Researcher: The target is the KilA-N DNA-binding domain-containing protein from Nitrospirota, possibly just one domain of it: MPENQLNGRSLSVIAKDIAEGFVTMNPQLLKRFSAENYKELHQFLRKSQKDIRGQNFPTKDVLAIRKRNVRLQRLHQAVTIVEYSAREKRIPLL

The starting nanobody, numbered sequentially along its chain, is: DVQLQASGGGSVQAGGSLRLSCVASQNLSSFDYIGWYRQVPGSQRERVALIFLGLKNFAGSVEGRFTISRDNAKNSIYLQMNNLKPEDSAVYYCRAVGNPEYWGQGTQVTVSS

Predicted structure:
Amino acid sequence: MPENQLNGRSLSVIAKDIAEGFVTMNPQLLKRFSAENYKELHQFLRKSQKDIRGQNFPTKDVLAIRKRNVRLQRLHQAVTIVEYSAREKRIPLL
Amino acid sequence: DVQLQASGGGSVQAGGSLRLSCVASQNLSSFDYIGWYRQVPGSQRERVALIFLGLKNFAGSVEGRFTISRDNAKNSIYLQMNNLKPEDSAVYYCRAVGNPEYWGQGTQVTVSS
Repeated sequence: MPENQLNGRSLSVIAKDIAEGFVTMNPQLLKRFSAENYKELHQFLRKSQKDIRGQNFPTKDVLAIRKRNVRLQRLHQAVTIVEYSAREKRIPLL
Repeated sequence: DVQLQASGGGSVQAGGSLRLSCVASQNLSSFDYIGWYRQVPGSQRERVALIFLGLKNFAGSVEGRFTISRDNAKNSIYLQMNNLKPEDSAVYYCRAVGNPEYWGQGTQVTVSS
């Protein structure tokens, strides 16, 4: 039962991998998600965005600023894909 | 507790190959995230390869040289490492994420020039 084994712990780890650029969200992968999986991944992605935005801005550290901006961009792209796919399947995220 | 037993490490000349194995003591199919990480002393563990819902991802430094697979019937995770370079020397750790999460004990890979 592959879908019965998809849980929040792995979704949390995937959200971190997306932020780091190790994983790119794919709409085909989302076809295997239950409605609960959509909601949980969306929550983890949005939490990661909030956590990054809540950190002190790394003034004078150009590499840290770039890393912060790239992580936020990756997370935004993933959130967009998840929200669009959920809308097509009529899964409420908000 | 599910235990992950890692093996297959060793010493090899640059350009050589190794196959790492990681055997789970319980049903591996209950884990939806399977990965390999590596660590050089004094550094943080870094991602090497991942399987998640059939999706495979690799670190850029190993892409095209490493292959990851799983065999649920044998409760095993594999990392095939080809065209090894000295920079690949590290302790390699397998990881299974589900309910709950587990790490293997590590297996040393040493690549000589």

Modeller: All structures and binding changes here are computational predictions, not observations.

Researcher: What happens on changing the binder's arginine 95 to asparagine, in CDR3?

Modeller: The modelled interface deteriorates. Arg95 rests against the target's Val13, whereas asparagine makes no lasting contact. Arginine's long stem can cover a hydrophobic side chain, and asparagine is probably too short. The starting design remains the template.

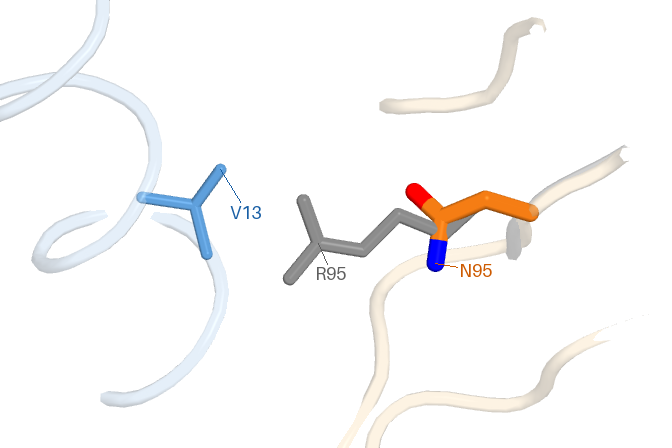
Arginine 95 to asparagine beside target Val13, with the old side chain gray, the new one orange and target residues blue. Dashes in these pictures mark polar contacts in a single prediction; a bond that most other predictions lack is treated as absent in the text.

Researcher: And serine 29 to glutamate, in CDR1?

Modeller: That variant scores level with the template and is not kept. Neither residue touches the target consistently, so the added charge seems to have no partner.

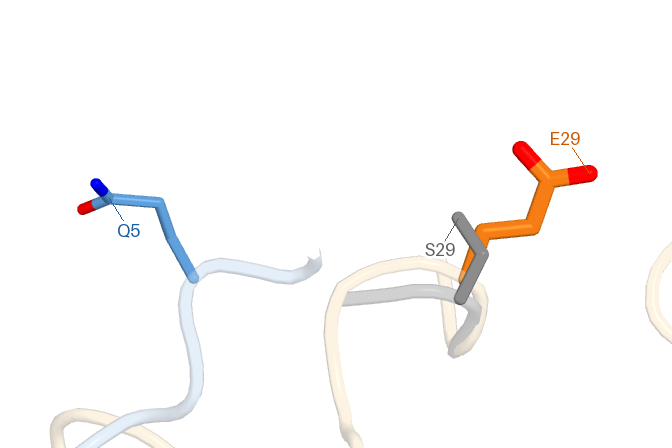
Serine 29 to glutamate, with target Gln5.

Researcher: What about valine 97 to threonine, in CDR3?

Modeller: It comes out far behind in the prediction. Val97 nestles against Arg9, Ser10 and Val13 on a target helix, and with threonine the binder cannot be placed reliably. The two side chains are similar in shape, so the likely problem is a hydroxyl replacing a methyl in an enclosed spot.

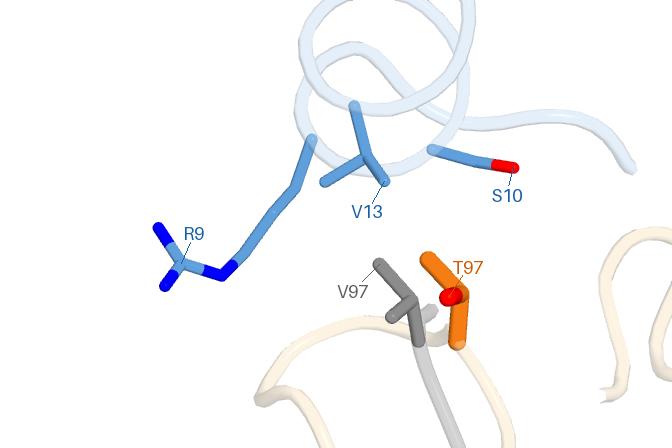
Valine 97 to threonine, with target Arg9, Ser10 and Val13.

Researcher: How does alanine 59 to asparagine, in CDR2, fare?

Modeller: The prediction is essentially unchanged. Both residues only graze the target's Phe22. The binder's Asn57 loses its packing against that ring, at no evident cost, and the template stays.

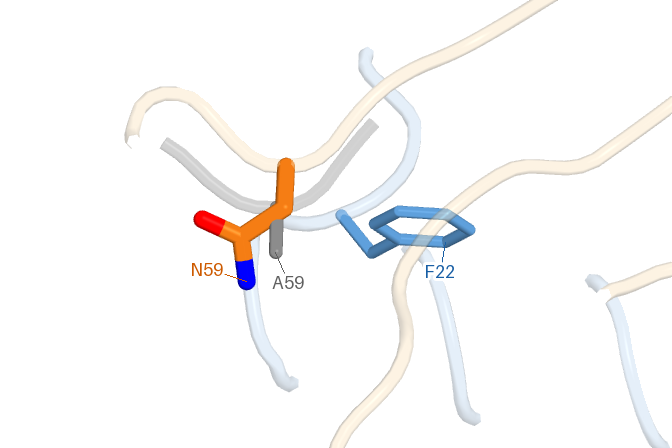
Alanine 59 to asparagine, with target Phe22.

Researcher: Back in CDR3, what does glutamate 101 to proline do?

Modeller: The modelled interface deteriorates sharply. Glu101 lies against the target's Arg9, but the proline variant has no dependable binding position. Proline removes a negative charge and also restricts the backbone, and this substitution alone cannot separate those effects.

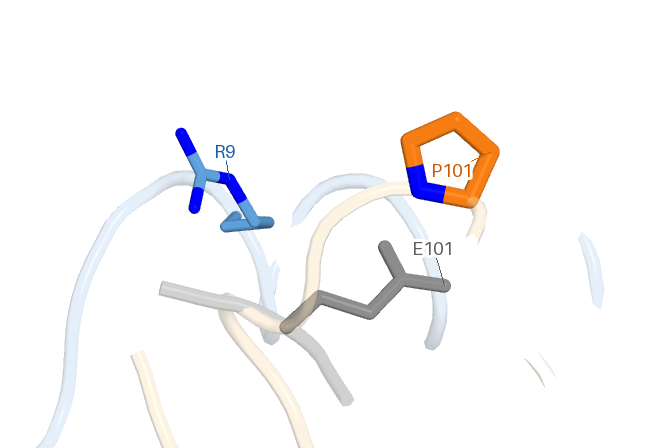
Glutamate 101 to proline, overlaid on the earlier design's pose, with target Arg9.

Researcher: And glycine 54 to asparagine, in CDR2?

Modeller: It ties with the template in the prediction. Either residue just brushes the target's Arg32, although the neighbouring Leu53 slips away from target Phe33. There appears to be room for a side chain but little for it to do, so glycine stays.

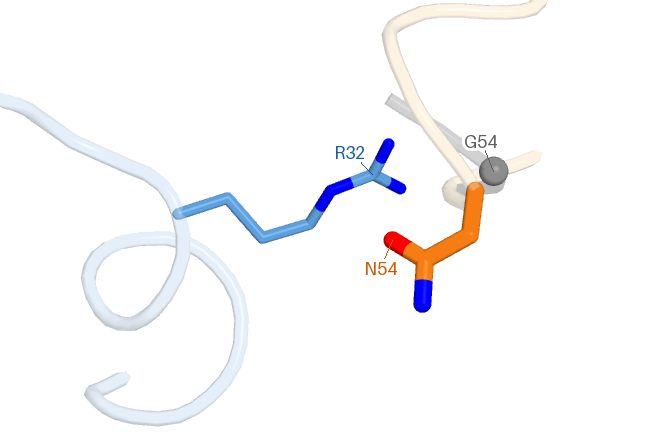
Glycine 54 to asparagine, with target Arg32.

Researcher: What if serine 29 to proline in CDR1 is combined with leucine 53 to aspartate in CDR2?

Modeller: The pair scores far below the template, and its placement on the target is uncertain. Ser29 has no regular contact, whereas Leu53 sits among the target's Leu6, Leu29 and Phe33 and hydrogen-bonds through its backbone to Arg32. A charge in that oily patch is the likelier culprit, though proline could also distort CDR1.

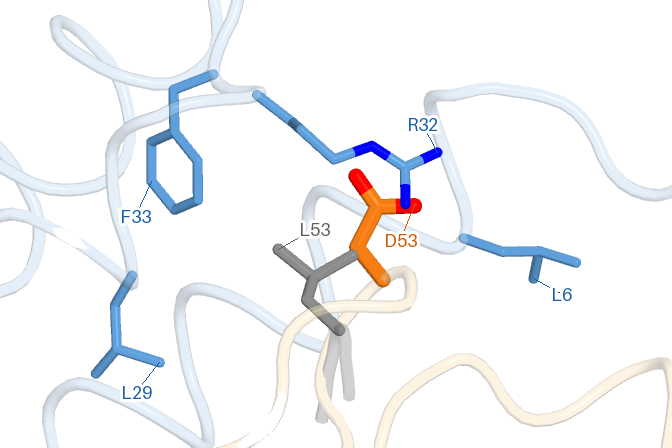
Leucine 53 to aspartate, with target Leu6, Leu29, Arg32 and Phe33.

Researcher: What comes of proline 100 to threonine, in CDR3?

Modeller: It scores about the same, so the template stands. Both residues skim the target's Arg9. The binder's Gly98 gains a backbone hydrogen bond to target Asn7, which is apparently not enough to matter.

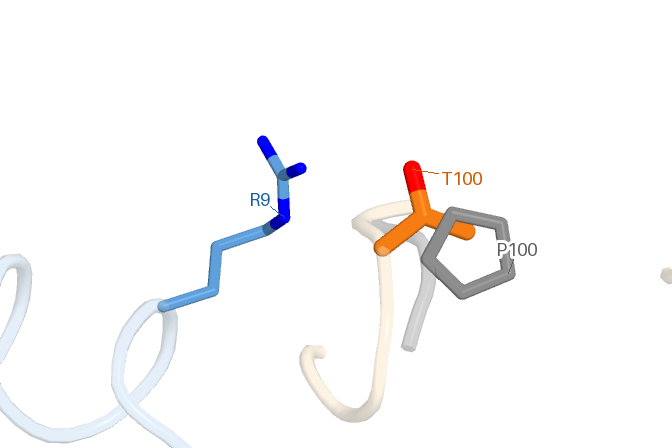
Proline 100 to threonine, with target Arg9.

Researcher: How about leucine 55 to isoleucine in CDR2, together with proline 100 to glycine?

Modeller: The modelled interface improves, and this variant becomes the template. Leu55 touches the target's Leu29, while Ile55 reaches Gln28 as well. Gly100 still hardly meets target Arg9, but its neighbours gain backbone hydrogen bonds: Gly98 to target Asn7, and Asn99 to Arg9. Glycine may let the loop settle closer, although this pair does not reveal which substitution is responsible.

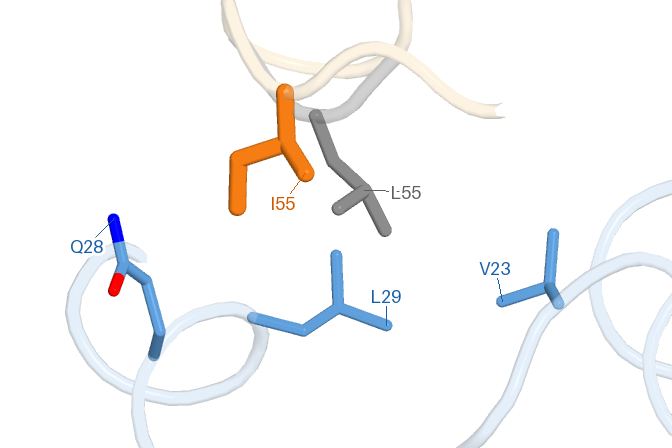
Leucine 55 to isoleucine, with target Val23, Gln28 and Leu29.

Researcher: And tyrosine 33 to leucine in CDR1, with phenylalanine 52 to methionine in CDR2?

Modeller: This variant comes out behind in the prediction. Tyr33 covers the target's Val13, Ile14 and Asp17 and hydrogen-bonds to Asp17. Leucine has no hydroxyl and only grazes Ile14, Asp17 and Val23. Met52 keeps phenylalanine's contacts with target Leu6, Ile14 and Leu29 but misses Phe33.

The binder also shifts. Its framework Arg47 loses a salt bridge to Asp17 and its Leu50 leaves target Phe22, while its Asp32 and Tyr37 pick up contacts. Losing both polar links to Asp17 plausibly hurts, but neither substitution can be blamed alone.

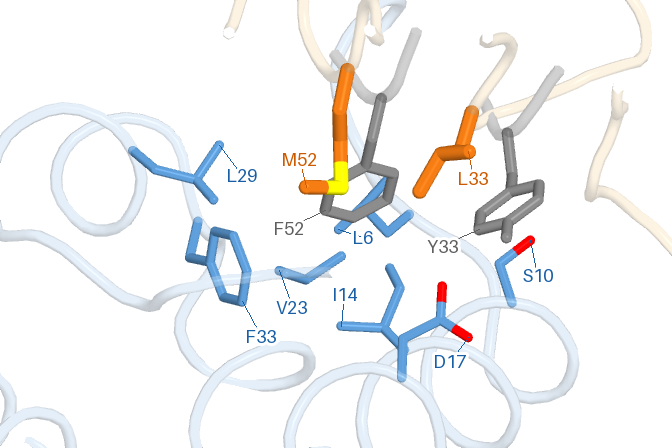
Tyrosine 33 to leucine and phenylalanine 52 to methionine, with target Leu6, Ser10, Ile14, Asp17, Val23, Leu29 and Phe33.

Researcher: What does asparagine 99 to aspartate do in CDR3?

Modeller: The modelled interface holds steady, and Asn99 is retained. Both residues hydrogen-bond to the target's Arg9 through their backbone, which may be why the side chain's charge matters so little.

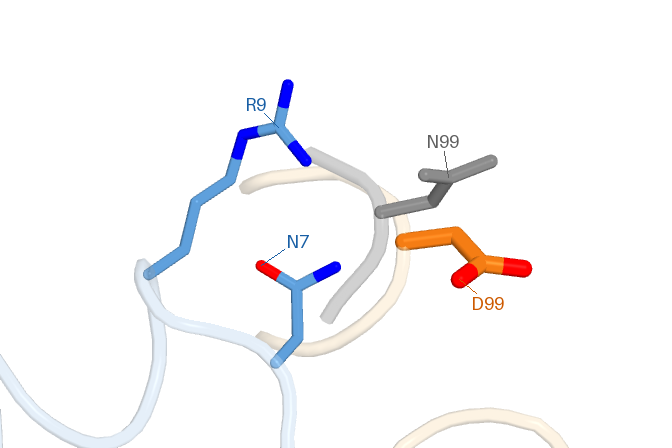
Asparagine 99 to aspartate, with target Asn7 and Arg9.

Researcher: And phenylalanine 52 to histidine?

Modeller: That falls far behind in the prediction, leaving no trustworthy arrangement of the complex. Phe52 is surrounded by the target's Leu6, Ile14, Leu29 and Phe33. Histidine keeps a ring, but its polar nitrogens probably find no partners in this hydrophobic pocket.

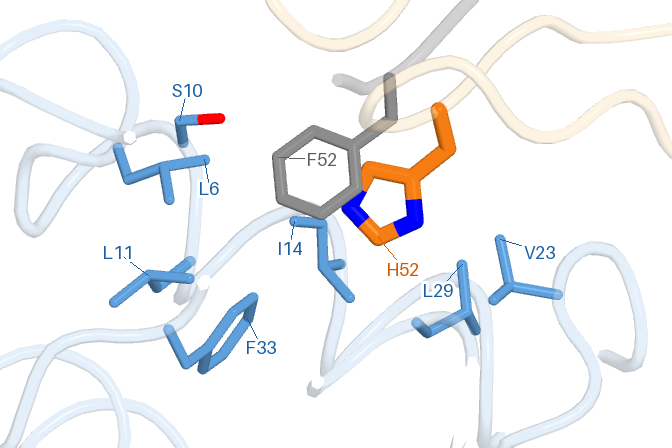
Phenylalanine 52 to histidine, with target residues including Leu6, Ile14, Leu29 and Phe33.

Researcher: What about glutamate 101 to glutamine?

Modeller: It scores on a par with the template, which stays. Glutamine still leans on the target's Arg9, though the binder loses Tyr33's packing against target Asp17 and Asn99's hydrogen bond to Arg9. The charge looks dispensable, suggesting that proline's trouble here comes from its shape or backbone restriction.

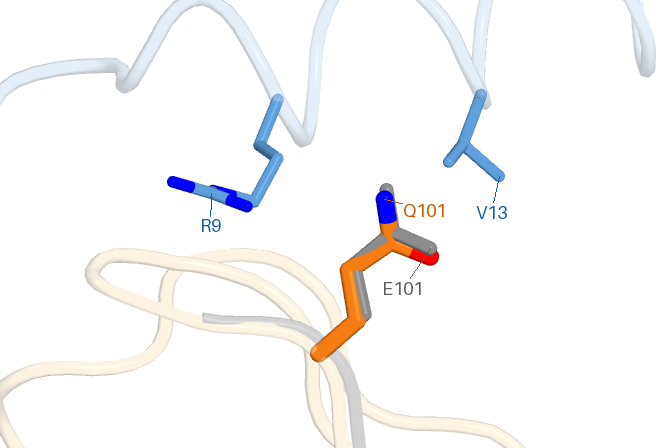
Glutamate 101 to glutamine, with target Arg9 and Val13.

Researcher: How does glycine 98 to glutamine, in CDR3, turn out?

Modeller: The variant scores below the template. The backbone hydrogen bond to the target's Asn7 survives, but Asn99 lets go of target Arg9, and Asn57 of target Phe22. Each loss is tolerated in another variant, so the contacts do not fully explain this. The loop may need glycine's small size or flexibility.

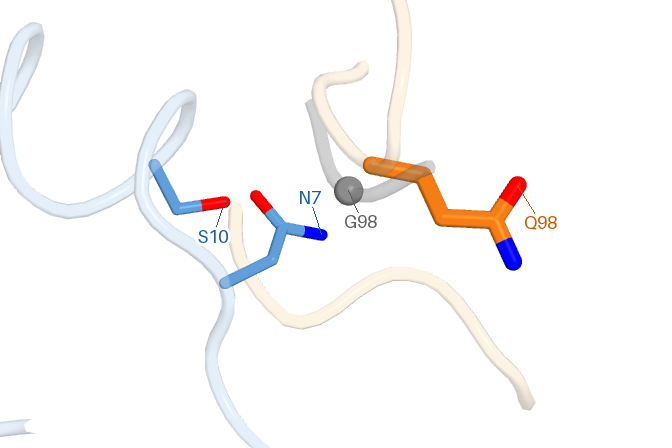
Glycine 98 to glutamine, with target Asn7 and Ser10.

Researcher: In CDR2, what about asparagine 57 to phenylalanine?

Modeller: It comes out ahead in the prediction and becomes the template. Asn57 lies against the target's Phe22, whereas the new ring meets Val23 and Leu29. It probably extends the hydrophobic surface that the binder's positions 52, 53 and 55 already form around that leucine.

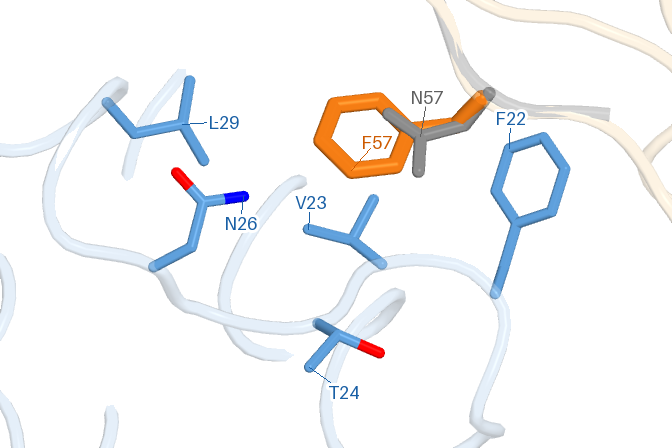
Asparagine 57 to phenylalanine, with target Phe22, Val23, Thr24, Asn26 and Leu29.

Researcher: And from there, phenylalanine 57 to aspartate?

Modeller: The modelled interface deteriorates greatly, so Phe57 stays. Aspartate loses the target's Val23 and scarcely reaches Leu29. The binder's Arg47 gives up its salt bridge to target Asp17 and its contact with Glu20, hydrogen-bonding to the backbone of Phe22 instead. The binder's Tyr37 newly engages Asp17 and Phe22, without making up the loss. A short, charged side chain seems poorly suited to this nonpolar surface.

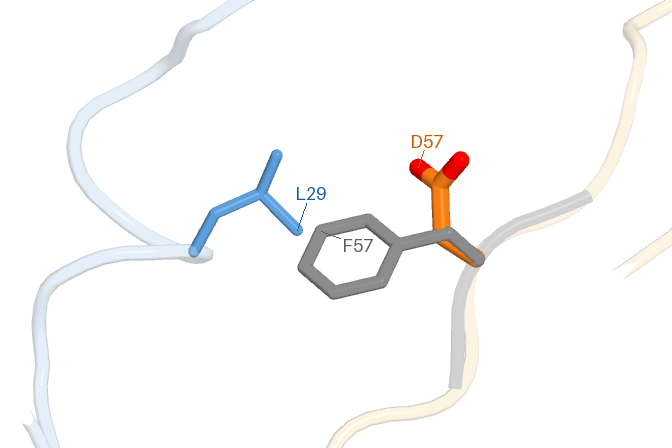
Phenylalanine 57 to aspartate, with the earlier binder overlaid on the new pose and target Leu29 drawn.

Researcher: What happens with phenylalanine 52 to leucine?

Modeller: This variant scores above the template and replaces it. Leucine keeps the target's Ile14 and Leu29, gives up Leu6 and Phe33, and gains Val23. The binder's Asp32 leaves Leu6 and hydrogen-bonds to the backbone of target Gln5, while Val97 loses a backbone hydrogen bond to target Ser10. Set beside histidine, this suggests the pocket needs nonpolar character more than a ring. A smaller residue may also fit better alongside Phe57.

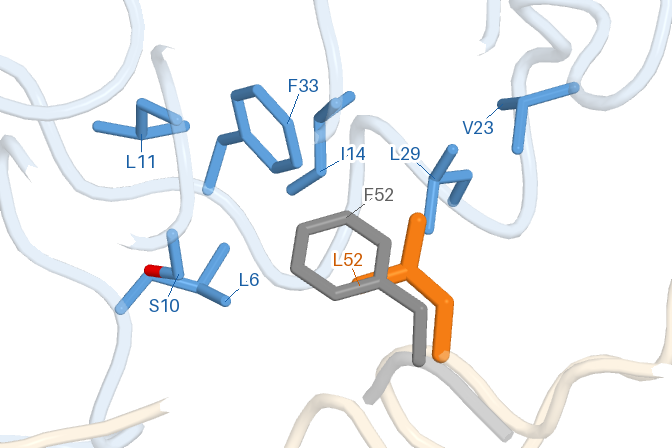
Phenylalanine 52 to leucine, with target residues including Leu6, Ile14, Val23, Leu29 and Phe33.

Researcher: And isoleucine 55 to leucine?

Modeller: There is no appreciable change in the prediction, and Ile55 is kept. Both isomers contact the target's Gln28 and Leu29. That hints that Gly100 supplied the earlier paired gain, although the surrounding residues have since changed.

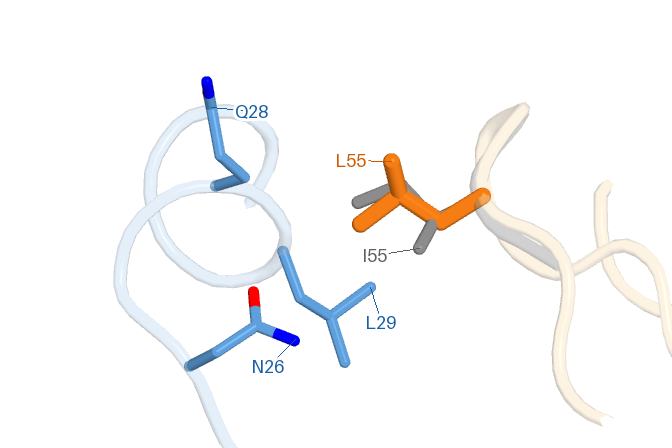
Isoleucine 55 to leucine, with target Asn26, Gln28 and Leu29.

Researcher: Which design is best overall?

Modeller: The one carrying Leu52, Ile55, Phe57 and Gly100. It scores far above the starting design, with a confidently predicted interface in which Phe57 now rests on the target's Val23 and Thr24.

Its sequence is: DVQLQASGGGSVQAGGSLRLSCVASQNLSSFDYIGWYRQVPGSQRERVALILLGIKFFAGSVEGRFTISRDNAKNSIYLQMNNLKPEDSAVYYCRAVGNGEYWGQGTQVTVSS

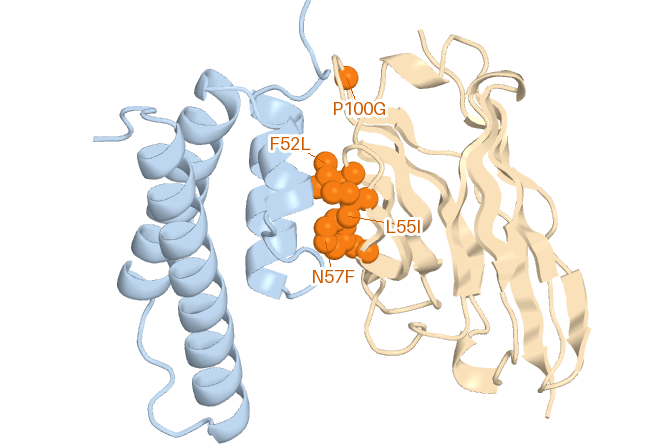
The final complex, with the target pale blue, the binder pale orange and side chains that differ from the start as orange spheres.

Researcher: What does this target want from a binder?

Modeller: The predictions favor a nonpolar CDR2 against the target's Leu6, Ile14, Val23, Leu29 and Phe33: leucine at binder positions 52 and 53, either leucine or isoleucine at 55, and phenylalanine at 57. Beside that patch, they favor keeping the binder's Tyr33 and Arg47 paired with target Asp17, though neither is varied alone.

In CDR3, they favor the long Arg95 over target Val13, a nonpolar Val97 against Arg9 and Ser10, and glycine at 98 and probably 100, with the loop's backbone hydrogen-bonding to target Asn7 and Arg9. Binder positions 29, 54, 59 and 99 tolerate the polar substitutions tried singly, and 101 needs no charge.

The predictions argue against histidine at 52, aspartate at 57 and probably 53, a short asparagine at 95, threonine at 97, glutamine at 98 and proline at 101. Above all, they disfavor polar or charged groups where the binder covers the target's hydrophobic surface.